# Mutating a minibinder against ThiS

The target is ThiS from Syntrophobacteraceae, a sulfur carrier protein of thiamine biosynthesis.

Target sequence: MKIRVESFATYRDYTERLPQDKQMDVPDGAVIQDVLAALGVPTDKPIILLVNGRARPAHAPLREGDHLVFFPPLEGG

Starting sequence of the 79-residue binder: SIEALKRQAAYYESALIARAIRNGLSPRVVERVRRMFGIVRRAFEEDDDERWLRQALIVILREAVKDIREAIEEKRAAQ

Predicted structure:
């Protein structure tokens, strides 16, 4: 299935190599964590995950055409 | 309030786009700023947790400001 993936701030580089349309092929039934792992995003750092504008946990499933956005939470100003 | 956050987001987006246009930045920079604030607007429509929405706005604002500043610096360096 295809999803769109964008990231910002300290996570920006992990999506830099994606095509201009930011689409990514993932296995059917993938969860957010599977996508993060495929992009090399570390699992031990705080992260905010949005799917179609809604905050979701890392184990949330993805569907065809979903828009995944991730960035760090604000810490220490 | 969430309504205040929506008004702030609209204000900041307009101000940053005006700055990009005034500095002659490429249409791609303007489009990126619009997409970034579009992400926040969609979040305002889909979620009612003010804590997360405020955090999302602040992160996106900081990133958009950084992108515009870097684009201005790159334009100056190319002259």
């Amino acid at each position: 299935m295809k999803i769109r993936v964008e990231s910002f701030a300290t996570y920006r580089d992990y999506t830099e190599r994606l095509p201009q349309d930011k689409q990514m092929d993932v296995p059917d039934g993938a969860v957010i964590q599977d996508v993060l792992a495929a992009l090399g995003v570390p699992t031990d750092k705080p992260i905010i995950l949005l799917v179609n504008g809604r905050a979701r946990p890392a184990h949330a499933p993805l569907r065809e055409g979903d828009h995944l956005v991730f960035f760090p939470p604000l810490e220490g100003g | 309030s969430i309504e205040a956050l929506k008004r702030q987001a609209a204000y900041y987006e307009s101000a940053l786009i005006a700055r990009a246009i005034r500095n002659g930045l490429s249409p791609r920079v303007v489009e990126r700023v619009r997409r970034m604030f579009g992400i926040v607007r969609r979040a305002f429509e889909e979620d009612d947790d003010e804590r997360w929405l405020r955090q999302a706005l602040i992160v996106i604002l900081r990133e958009a400001v950084k992108d515009i500043r870097e684009a201005i610096e790159e334009k100056r360096a190319a002259q």

The site on ThiS combines hydrophobic strand residues (I48, L50, V69, F71) with loops bearing F8 and A9, N52 to A55, and P72 to L74. A helix supplies the positively charged R12. The binder meets this surface with helices 2 and 3.

All structures and changes in binding described here are predictions, not measurements. Each variant is compared with the parent sequence, the best design so far, and its mutations carry forward only where stated.

## R35D/E63Y

R35D/E63Y ranks worse. In the parent sequence, binder R35 and E63 form salt bridges with target E6 and R12, respectively. The variant cannot be placed reliably, but losing both charge pairs is a plausible cost.

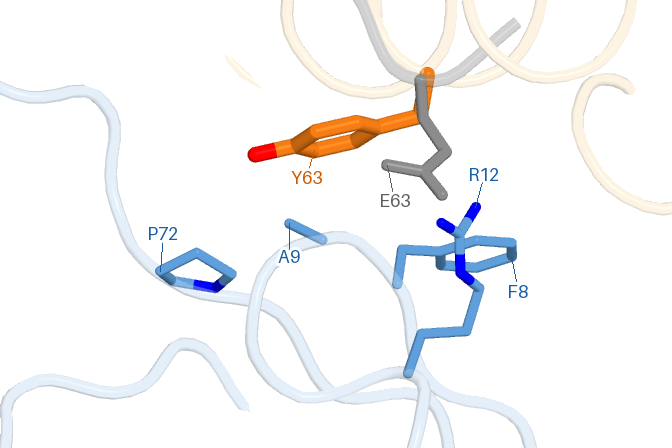
E63Y with target F8, A9, R12 and P72, showing the old side chain in gray, the new one in orange and target residues in blue. Only one of the repeated predictions is pictured each time, with dashes for its possible hydrogen bonds; a bond that most other predictions lack is treated as absent in the text.

## Q55N/R62E

Q55N/R62E leaves the ranking essentially unchanged. Binder Q55 hydrogen-bonds to the backbone of target L74, while binder R62 only grazes that residue. The shorter amide and reversed charge seem tolerated, although the new pose is uncertain.

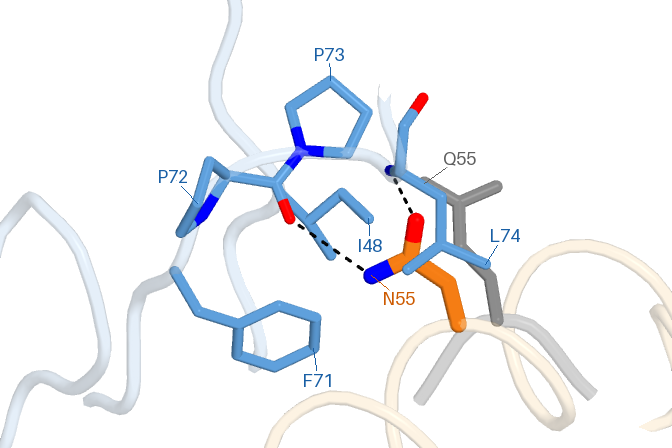
Q55N with target I48, F71 and P72 to L74.

## E63Q/D67R

With E63Q/D67R, the design ranks worse. Both original helix 3 acids pair with target R12. No dependable pose emerges, but neutralizing one and reversing the other probably turns attraction into repulsion.

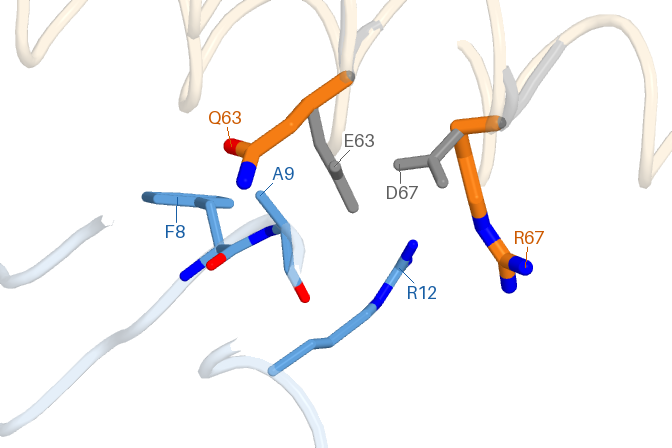
E63Q/D67R overlaid on the parent pose, with target F8, A9 and R12.

## I39L/E63T

I39L/E63T also ranks worse. Binder I39, on helix 2, nestles against target F8, H67 and V69. Leucine branches differently, and threonine at 63 cannot keep the salt bridge. Either could be responsible, and the new contacts are unresolved.

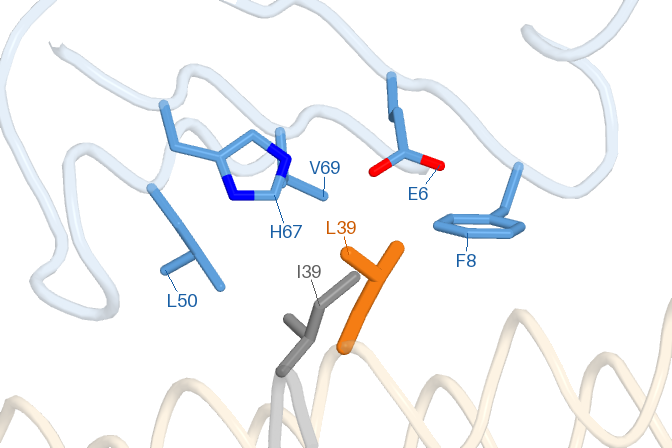
I39L with target E6, F8, H67 and V69.

## A43K/Q55N

The A43K/Q55N variant ranks worse. The binder's small A43 lies against target G53, where lysine may lack room. N55 was tolerated earlier, which casts suspicion on lysine, though no reliable structure confirms this.

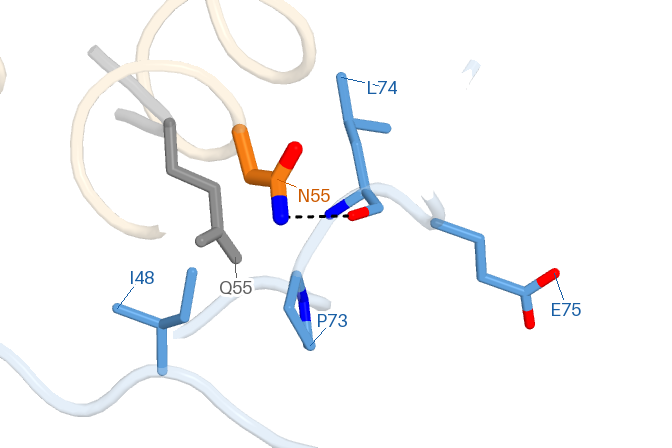
Q55N with target I48, P73, L74 and E75.

## D47L/I60V

Combining D47L and I60V gives a worse rank. Binder loop residue D47 brushes target A55, and binder I60 rests on target F8. Removing a loop charge or shortening a hydrophobic contact could each hurt, but the variant's placement is uncertain.

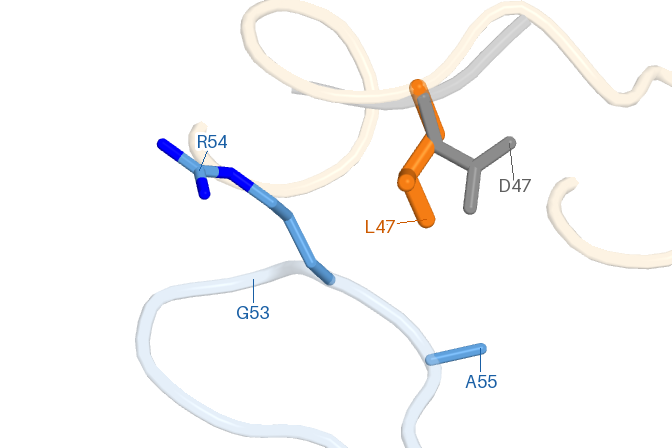
D47L overlaid on the parent pose, with target G53, R54 and A55.

## W52I/K66Y

W52I/K66Y ranks far better and becomes the parent sequence. On helix 3, I52 touches target I48 as the tryptophan did. Binder K66 had no lasting contact, whereas Y66 lies against target R12. An aromatic ring may suit arginine better than another positive charge does, but neither mutation is tested alone.

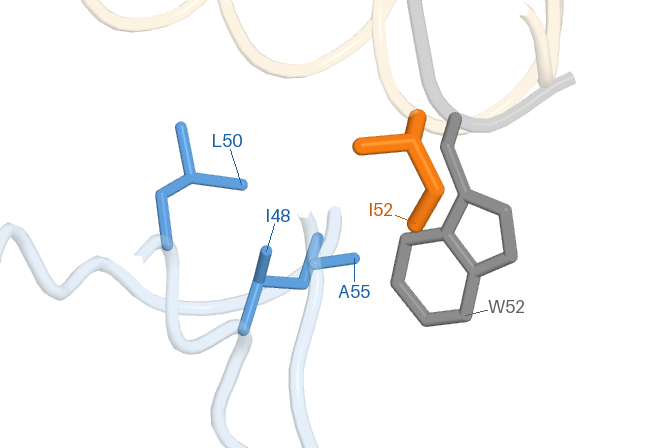
W52I with target I48, L50 and A55.

## E46L/I58L

Against the new parent sequence, E46L/I58L ranks far worse. Binder E46 packs against target G53 and R54, while L46 offers only a backbone hydrogen bond to R54. Binder position 58 still touches target L74. Lost packing and a lost acid near R54 may explain the drop.

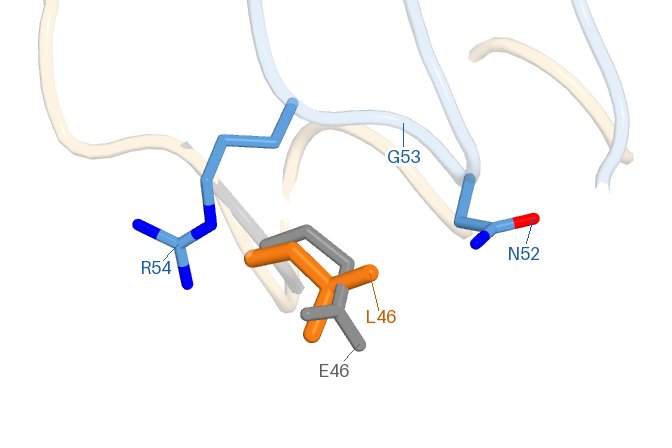
E46L with target N52, G53 and R54.

## A43N/A56Y

A43N/A56Y ranks far worse too. Binder position 43 shifts from target G53 to N52, and position 56 adds target F8 to its F71 contact. Binder D48 gains a salt bridge with target R54, but binder R42, E46 and D47 lose interactions with target N52, G53 and A55, respectively. The larger side chains apparently disturb the fit along this target loop.

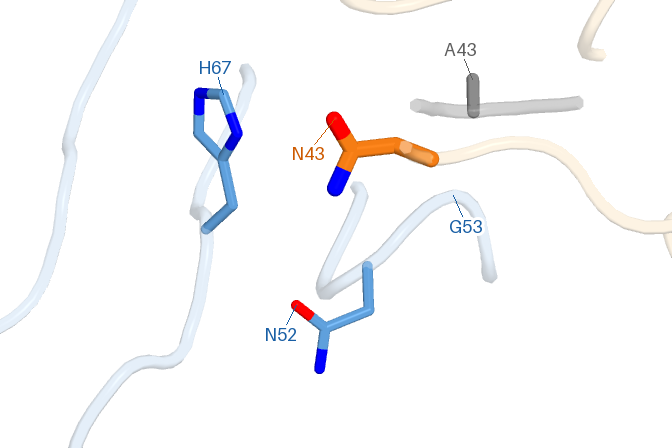
A43N with target N52, G53 and H67, the parent binder overlaid on the new pose.

## R28K/I58F

R28K/I58F ranks about level with the parent sequence. Neither side chain at binder position 28 engages the target steadily. Binder F58 only skims target L74, where isoleucine packed, and binder A43 loses contact with target G53. The extra bulk brings no evident benefit.

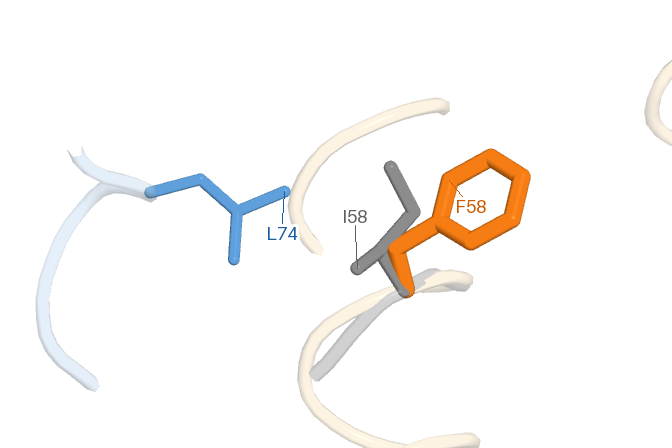
I58F with target L74.

## E46L/E63Q

The rank is far worse for E46L/E63Q. Binder L46 scarcely reaches target N52 to R54. Binder Q63 retains packing against target F8 and a hydrogen bond to the A9 backbone, but loses the R12 salt bridge. Charge probably matters here, although E46L has already appeared in another poor variant.

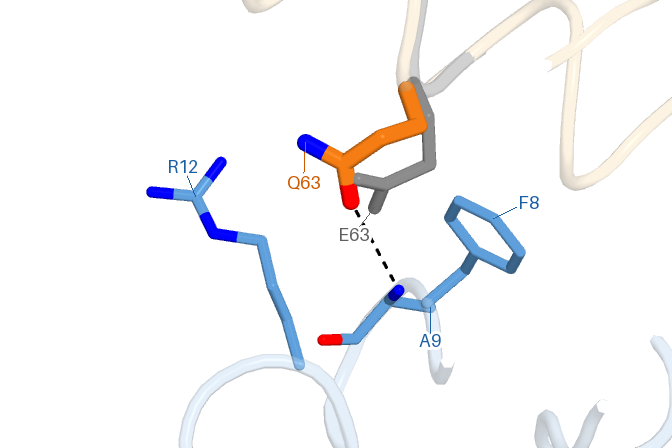
E63Q with target F8, A9 and R12.

## I39R/A43H

Introducing I39R/A43H makes the design rank far worse. No trustworthy pose results. Arginine would bring charge into the largely hydrophobic contact with target F8, H67 and V69, while histidine might crowd target G53.

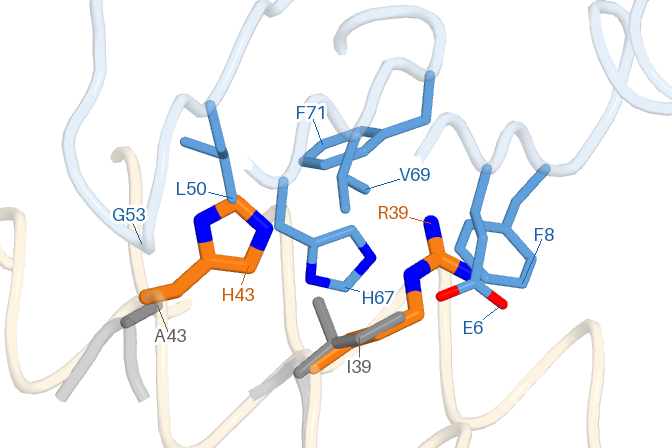
I39R/A43H overlaid on the parent pose, with target F8, G53, H67 and V69.

## D47Y/Q55N

D47Y/Q55N ranks far worse. Binder D47 now touches target R54 and hydrogen-bonds to the A55 backbone, whereas tyrosine merely leans on A55. Binder N55 adds a hydrogen bond to the backbone of target P72, while binder I52 leaves target I48. The losses at position 47 plausibly outweigh the new bond.

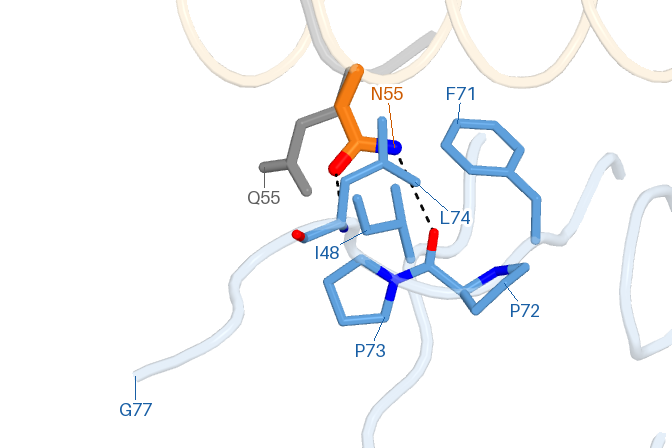
Q55N with target I48, F71, P72 to L74 and G77.

## V59T/E63I

V59T/E63I likewise ranks far worse. Binder T59 still meets target F71, but brings a hydroxyl to a nonpolar contact. Binder I63 touches target F8 and A9 yet forfeits the A9 hydrogen bond and R12 salt bridge. Binder I52 also loses target I48. Any of these changes could contribute.

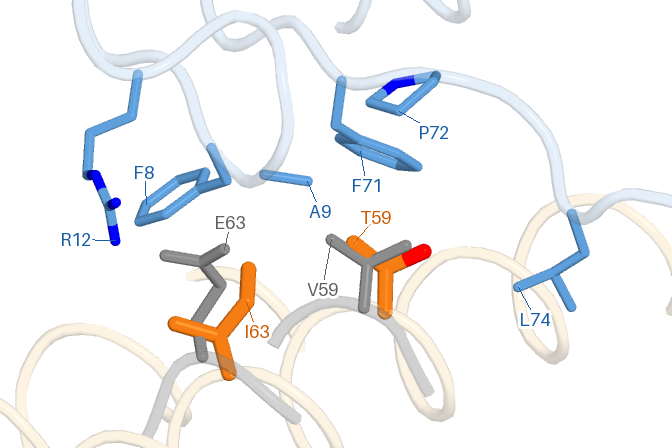
V59T/E63I with target F8, A9, R12 and F71.

## Q55N/A56L

Q55N/A56L ranks better and is carried forward. Binder N55 keeps the hydrogen bond to target L74, adds one to the P72 backbone and reaches F71. Binder L56 meets target F71 as alanine did, perhaps filling the space more fully, while binder I52 loses target I48. Earlier Q55N variants brought no gain, so the benefit may depend on this pairing.

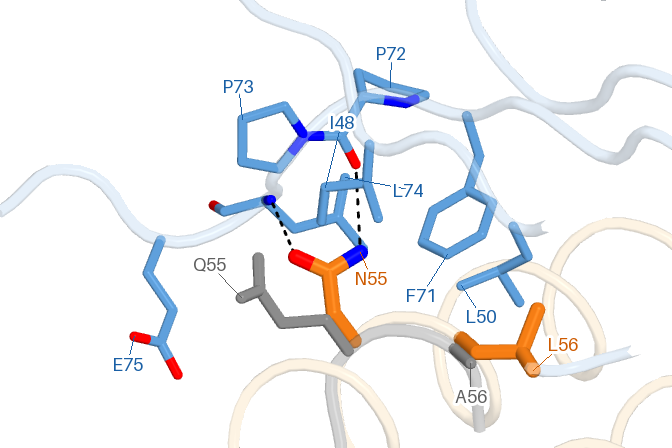
Q55N/A56L with target I48, L50, F71, P72 and L74.

## D47E/E63D

With D47E/E63D, the design ranks better, and both mutations are kept. Binder E47 preserves the hydrogen bond to target A55 but no longer packs against R54. Binder D63 retains the interactions with target F8, A9 and R12, and binder V59 gains contact with target A9. The shorter acid may let helix 3 settle closer, though the contacts do not establish this.

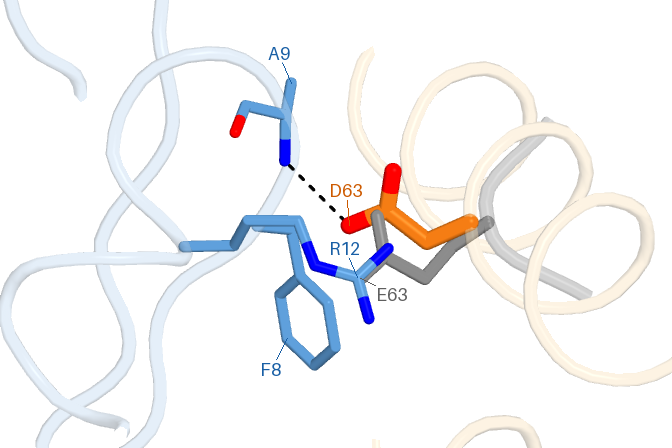
E63D with target F8, A9 and R12.

## The resulting design

The best design carries D47E/W52I/Q55N/A56L/E63D/K66Y. It ranks far better than the start and has a confidently predicted interface, although binder I52 and Y66 are no longer among its main contacts.

Final sequence: SIEALKRQAAYYESALIARAIRNGLSPRVVERVRRMFGIVRRAFEEEDDERILRNLLIVILRDAVYDIREAIEEKRAAQ

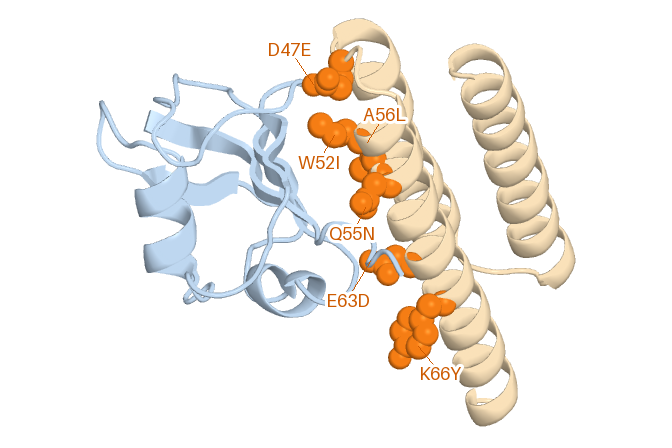
The final complex, with the target in pale blue, the binder in pale orange and mutated side chains as orange spheres.

## What ThiS wants from a binder

The predictions favor a hydrophobic center: binder M36, I39, V59 and I60 around target F8, binder L56 and V59 against target F71, and binder I58 against target L74. Around this center they favor polar anchors. These are a short amide at binder position 55 for the target P72 and L74 backbones, acids at 63 and 67 for target R12, and acids at 46 and 47 along target G53 to A55.

Because mutations come in pairs, individual preferences remain inferences. Still, every variant that removes the acid at binder position 46, 47 or 63, enlarges A43 or replaces I39 ranks worse. The predictions argue against those changes, and against putting charged or polar side chains into the hydrophobic center.